The target is an iron-sulfur cluster assembly accessory protein from Hyphomicrobiales.

Target sequence: MNFTLTPAATKFIRMMIRADGDASSGFRLAVSPGGCSGLAADISVRKEPAAGEAVVERNGVKLFLPAESRILLDGVTIDFADTPSQTGLVFKDPKQVSCSSH

Starting nanobody, numbered sequentially: EVQLVESGGGLVQPGRSLTLSCAASGFSVEFANVGWYRQAPGKQRELVAAILIFGTEYADSVKGRFTISRDNAKNSIYLQMNSLRPEDTALYYCAAIDVYKSRKKYWGQGTQVTVSS

The two are predicted to dock like this:
Amino acid sequence: MNFTLTPAATKFIRMMIRADGDASSGFRLAVSPGGCSGLAADISVRKEPAAGEAVVERNGVKLFLPAESRILLDGVTIDFADTPSQTGLVFKDPKQVSCSSH
Amino acid sequence: EVQLVESGGGLVQPGRSLTLSCAASGFSVEFANVGWYRQAPGKQRELVAAILIFGTEYADSVKGRFTISRDNAKNSIYLQMNSLRPEDTALYYCAAIDVYKSRKKYWGQGTQVTVSS
Repeated sequence: MNFTLTPAATKFIRMMIRADGDASSGFRLAVSPGGCSGLAADISVRKEPAAGEAVVERNGVKLFLPAESRILLDGVTIDFADTPSQTGLVFKDPKQVSCSSH
Repeated sequence: EVQLVESGGGLVQPGRSLTLSCAASGFSVEFANVGWYRQAPGKQRELVAAILIFGTEYADSVKGRFTISRDNAKNSIYLQMNSLRPEDTALYYCAAIDVYKSRKKYWGQGTQVTVSS
């Protein structure tokens, strides 16, 4: 798995783990294809990984990654947007093809 | 079910103060981008103030006069409006983006603020 976690995304993930978990908790990041919207994510804080989820440490935080997520995140930069109109994780995926449909 | 319910609007004289309240249910304001927006007749809805995940933003026209705040225990958002001017007259909306569970943007129905002699 070869993905980048930006400082901004790391800060958000660390904040969520502290708020909803403890020092041993990890951030489950279930990524799926979002079509024209790119990658979609389902996120949660968990005490332990589920069966088949890999534990990956980045920047001092633990990520719990399902198998599909590990495939889809290859080469992806995980960033965080924090503006009035857009707040949340942003997946910058060089593999994403342009989409001209609605 | 997610709801945002605004209150505290009314008719006030220029130079006076009002506090708007927004009670949230169905999600936690702690895990949300929360804000106040306003729309005057014939104008587009504009940002007034927002509490972001890592910061706070105000429209230039309200800086120094308005203060946004959040009370996680009451799951509520407030807008303290001081030194009100006639151009602050608008329908004021509470809005939130839940960044944890739904990741959707929610809007209240609005509360009217009228600043007039």

Every structure and effect on binding described here comes from computation, not experiment.

Trial 1 makes L52K, and predicted association is strongly disfavored relative to the starting design. In the binder's CDR2 loop, L52 rests against target loop residues D82, T83 and P84. Lysine yields no reliable model of the complex, so a nearby aspartate apparently does not guarantee a place for positive charge.

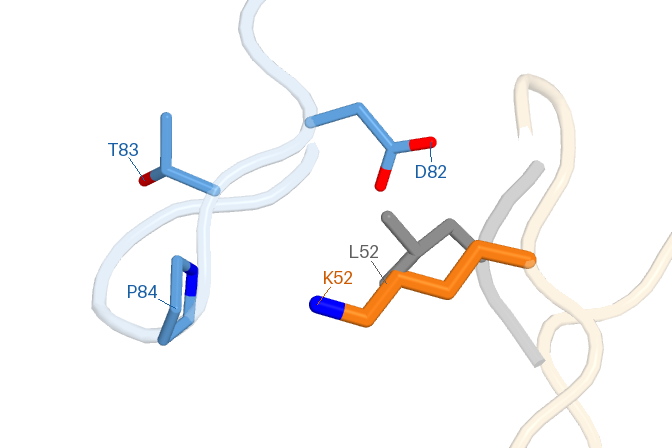
L52K beside target D82, T83 and P84, with the old side chain gray, the new one orange and target residues blue. Throughout, dashed lines are the polar contacts of just the one model drawn; the text follows the consensus of the predictions, so the two can differ.

After Y100F in trial 2, the binder is expected to show a large loss in affinity. Y100, in CDR3, contacts target M16, D20, I43 and S44 and hydrogen-bonds to D20 and the V45 backbone. Phenylalanine lacks the hydroxyl, which may matter in this background, but its placement is uncertain.

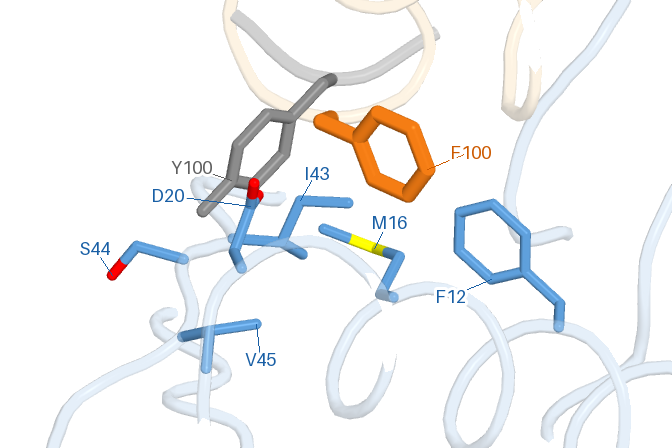
Y100F among target M16, D20, I43 and V45.

Trial 3 evaluates L52R+I97Y, which is predicted to bind far more weakly. Both the leucine and CDR3's I97, which grazes target P84 through T87, become larger. Crowding is plausible, though no dependable structure confirms it.

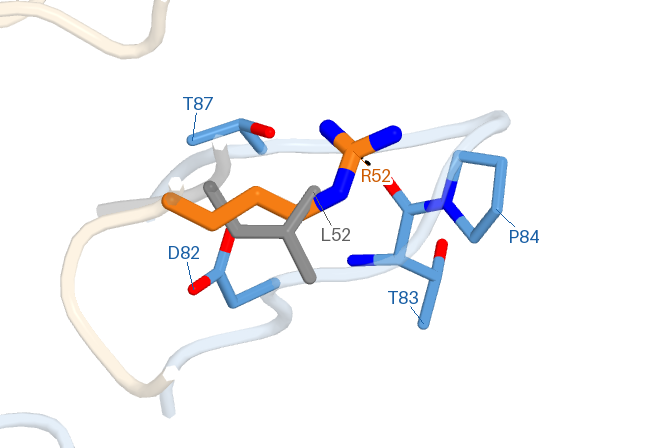
L52R near target D82, T83 and P84.

In trial 4, the F31V+Y100N variant's modelled grip is looser. In CDR1, F31 lies against target M16 and A19, whereas valine meets M15. Binder N100 loses the tyrosine's hydrogen bonds and only brushes target M16 and I43. Either smaller side chain could leave hydrophobic surface uncovered.

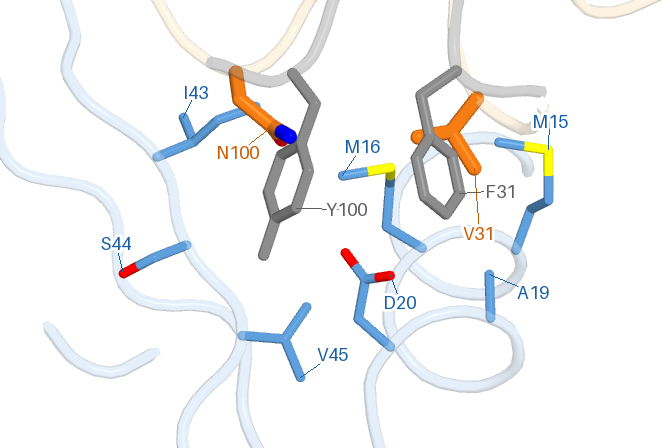
F31V+Y100N with target M15, M16, A19 and I43.

Trial 5 examines N33V, and the computed result is a large loss in binding. CDR1's N33 hydrogen-bonds to target T87 and the backbone of T83 and P84. Valine's side chain cannot make such bonds, which may explain why no clear binding mode emerges.

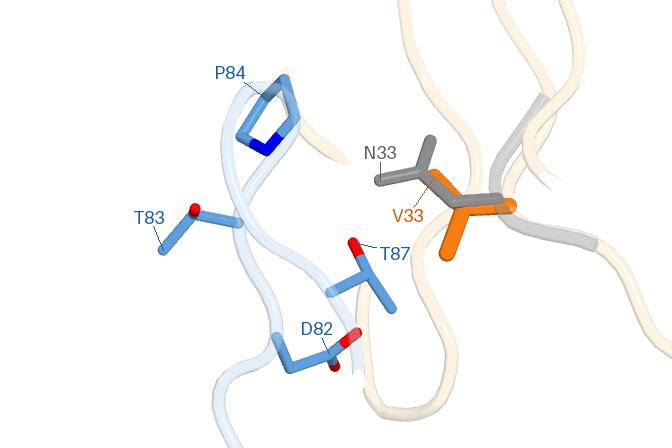
N33V beside target T83, P84 and T87.

With L52G in trial 6, predicted association is favored over the starting design. Glycine gives up the leucine's packing and scarcely reaches target D82. Meanwhile, binder N33 switches a hydrogen bond from target T87 to D82, binder F31 gains target M15, and framework Y37 loses its bond to target P84. Removing bulk may let the surfaces settle differently. This becomes the working design.

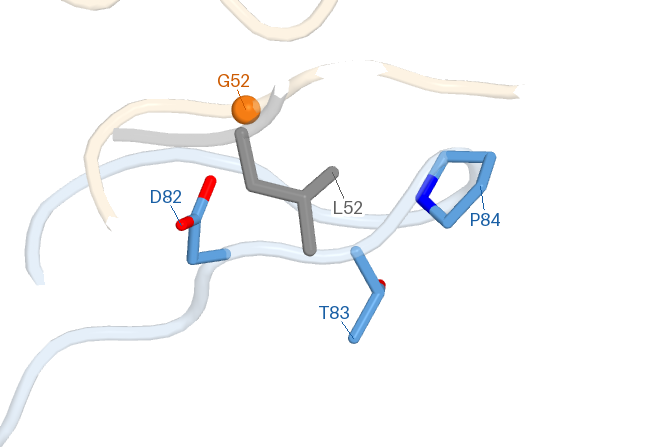
L52G beside target D82, T83 and P84.

After F31L in trial 7, predicted affinity falls far below that of the working design. Leucine keeps contact with target M15 and M16 but loses A19, a small change that hardly explains so large a drop.

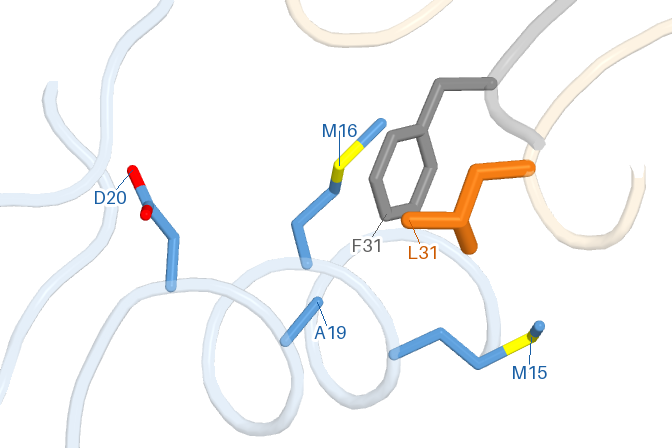
F31L against target M15, M16 and A19.

Trial 8 evaluates E57Y+Y100L, which is expected to bind much more weakly. CDR2's E57 contacts target P84, while binder Y100 covers target M16 and I43 and hydrogen-bonds to D20. Leucine cannot supply that bond, but the variant has no trustworthy model, and either mutation could be responsible.

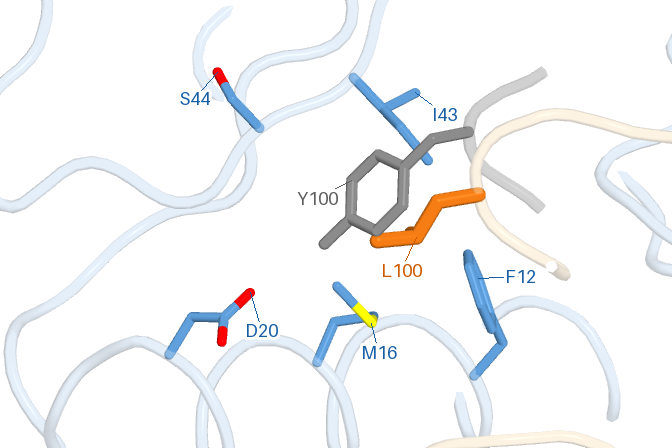
Y100L near target M16, D20 and I43.

In trial 9, the G52H+I53Y variant's predicted grip is far looser. Binder I53 nestles against target M15, F80 and D82, with its backbone bonded to D82. Adjacent rings may overfill this space, although their arrangement is unresolved.

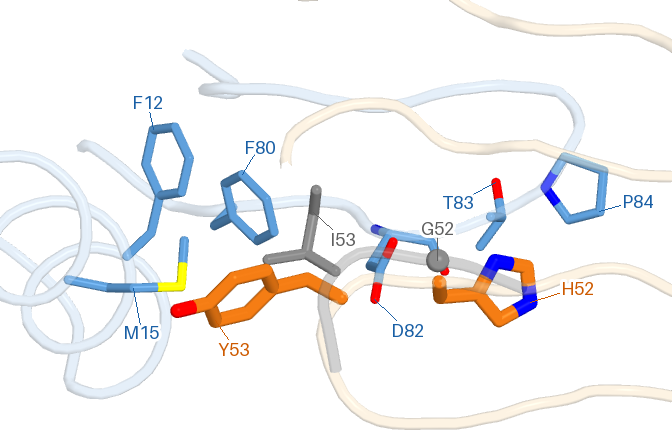
G52H+I53Y laid onto the earlier design's pose, near target M15, F80 and D82.

Trial 10 examines F31L+S102P, and the result is a predicted gain in binding. L31 contacts target M15 and M16, as in trial 7, so the difference points to S102P. Like serine, the proline only skims target T87, but nearby binder V99 gains target M16. Proline restricts the backbone and may hold CDR3 in a useful shape. Both mutations enter the working design.

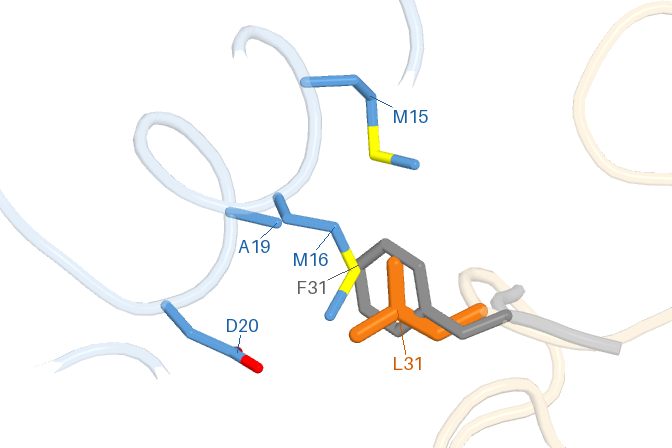
F31L beside target M15, M16, A19 and D20.

With Y100P in trial 11, computed association is strongly disfavored. Proline removes the ring that meets target M16 and I43 and the hydroxyl suited to D20. It may also distort CDR3, though the complex cannot be modelled with confidence.

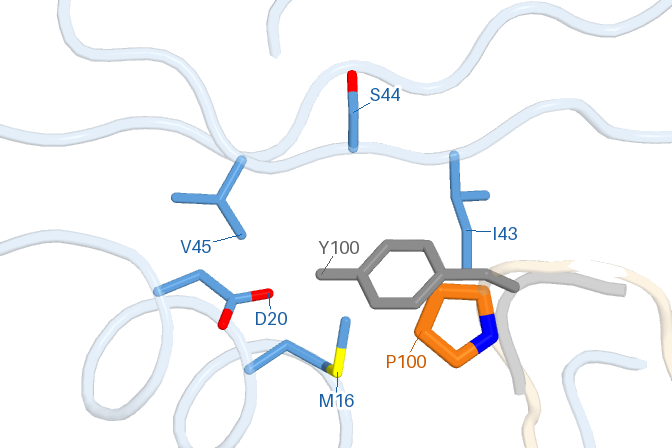
Y100P near target M16, D20 and I43.

After V99I+R103M in trial 12, a large loss in affinity is expected. In CDR3, isoleucine retains valine's contacts with target F12 and M16 and adds T87. Methionine loses arginine's contact with target A40 and finds no lasting partner. The cost could lie in the missing arginine or the extra bulk at 99.

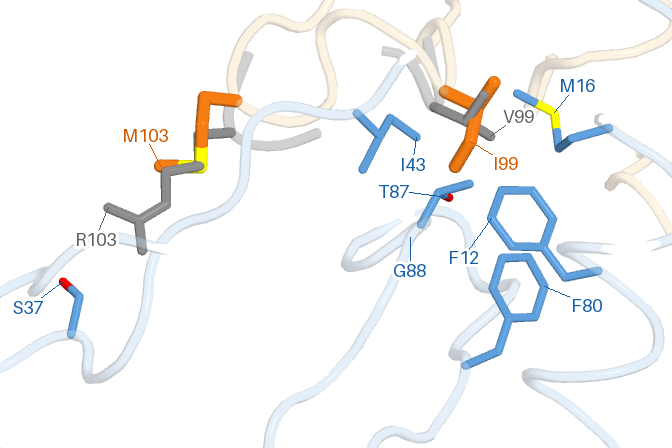
V99I+R103M with target F12, M16, S37 and T87.

Trial 13 evaluates G52Y+F54Q, which is predicted to bind far more weakly. In CDR2, F54 lies against target K11, F12 and F80; glutamine keeps only F80 of these, while bonding to the target's A8 backbone. Binder Y52 reaches target D82 through P84, but binder L47 and A50 lose P84. New contacts apparently fail to repay the lost hydrophobic packing.

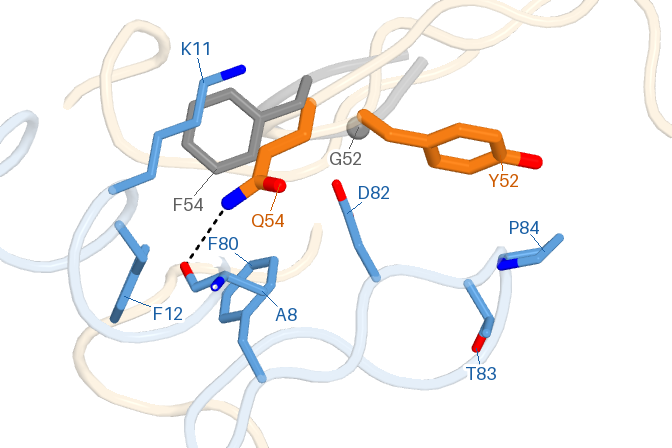
G52Y+F54Q with target A8, F12, F80 and P84.

In trial 14, the N33Y+I53V variant's modelled grip is much looser. Tyrosine spreads over the target loop without asparagine's hydrogen bonds to D82 and T83, and binder L47, A50 and E57 all lose target P84. Valine keeps target F80 and the backbone bond to D82, so the tyrosine seems the likelier cause.

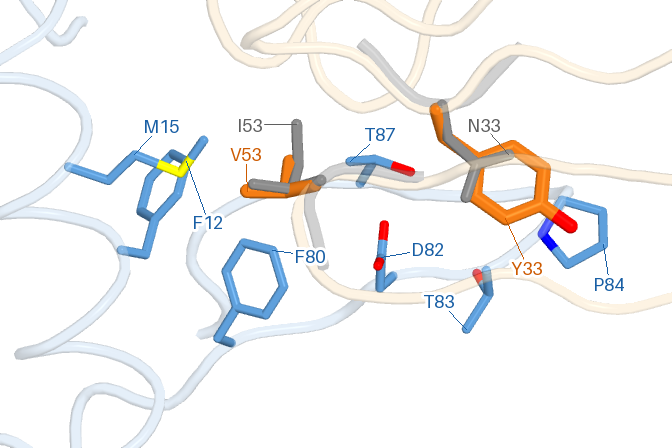
N33Y+I53V with target M15, F80, D82 and P84.

Trial 15 examines N33Q, and the computed result is a loss in binding. Glutamine touches target T83, P84 and T87 but forfeits the hydrogen bonds to D82 and T83. Its extra methylene probably puts the amide out of position.

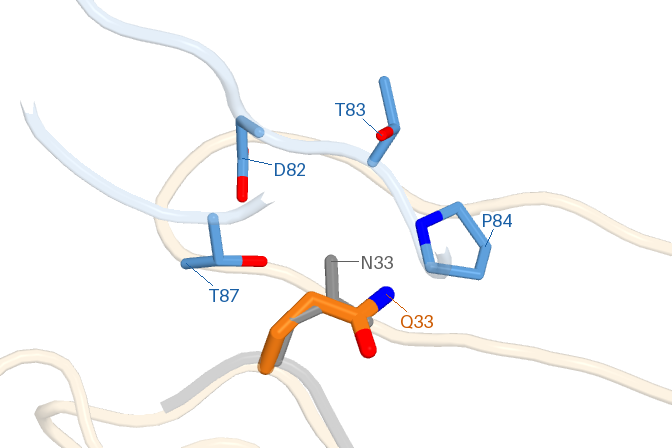
N33Q beside target D82, T83, P84 and T87.

With I53V+G55T+Y100F in trial 16, predicted association is favored over the working design. Where CDR2's G55 hardly met target D82, threonine packs against it and hydrogen-bonds with its side chain and backbone. Binder V53 contacts target M15 and F80, and binder F100 keeps target M16 and I43 without the D20 bond. Binder N33 releases target D82, while binder R103 gains a bond to the target's S37 backbone. T55 is a plausible source of the gain, but no variant isolates it. All three mutations are carried forward, including Y100F, which fared badly alone in the starting design.

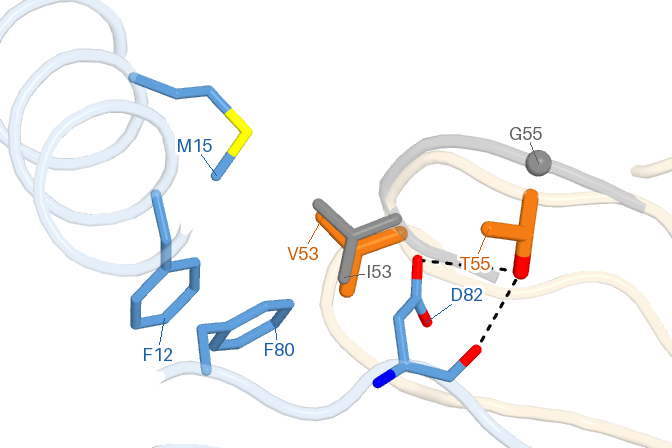
I53V+G55T with target M15, F80 and D82.

After N33Y+E57Y+F100Y in trial 17, expected affinity drops sharply. Binder Y100 recovers its bond to target D20, and binder Y57 keeps target P84. However, binder Y33 loses the bond to the target's T83 backbone, and binder A50 again parts from target P84. The echo of trial 14 suggests that position 33 tolerates a ring poorly.

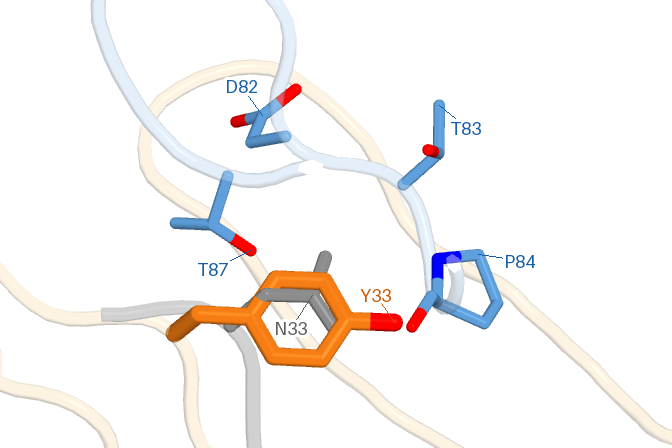
N33Y beside target D82, T83, P84 and T87.

In trial 18, the G52N variant's predicted grip is far looser. Asparagine contacts target D82 through P84 and bonds to the D82 backbone, yet binder L31 and F54 lose target M16 and M15, respectively. Filling this space may shift the binder away from the target's helix.

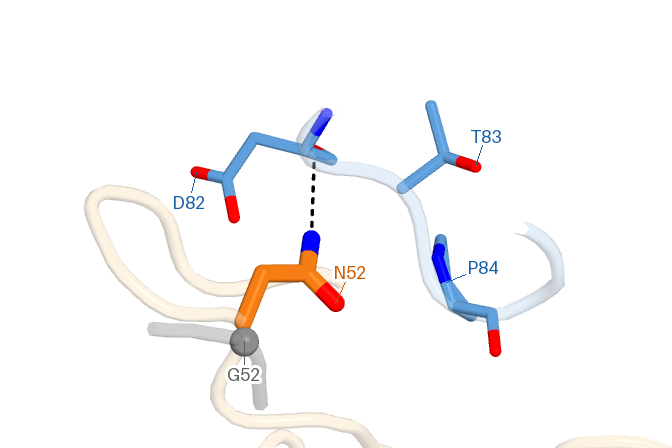
G52N beside target D82, T83 and P84.

The best design is that of trial 16, carrying F31L+L52G+I53V+G55T+Y100F+S102P. Its interface is confidently modelled, and it is predicted to bind far more strongly than the starting nanobody.

Final sequence: EVQLVESGGGLVQPGRSLTLSCAASGFSVELANVGWYRQAPGKQRELVAAIGVFTTEYADSVKGRFTISRDNAKNSIYLQMNSLRPEDTALYYCAAIDVFKPRKKYWGQGTQVTVSS

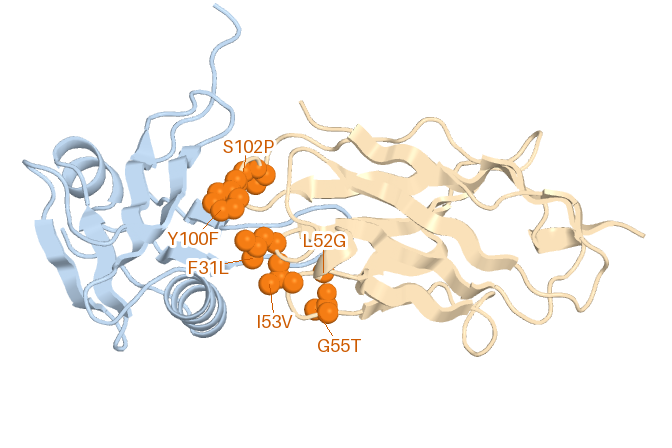
The final complex, with the target pale blue, the binder pale orange and side chains that differ from the start as orange spheres.

The predictions favor hydrophobic cover for target F12, M15, M16, I43 and F80, supplied by aliphatic binder residues at 31, 53 and 99 and aromatic rings at 54 and 100. Along the target loop from D82 to T87, they favor short polar side chains, the binder's N33 and T55, with glycine at 52 and with binder L47, A50 and E57 against target P84. In CDR3, they favor proline at 102 and retain R103, which bonds to the backbone of target S37 through L39.

They disfavor a side chain at 52, the tested replacements for N33, and variants lacking a ring at 54 or 100. Added contacts do not by themselves improve predicted binding, and mutations disfavored alone, such as F31L and Y100F, can still belong to a favored combination.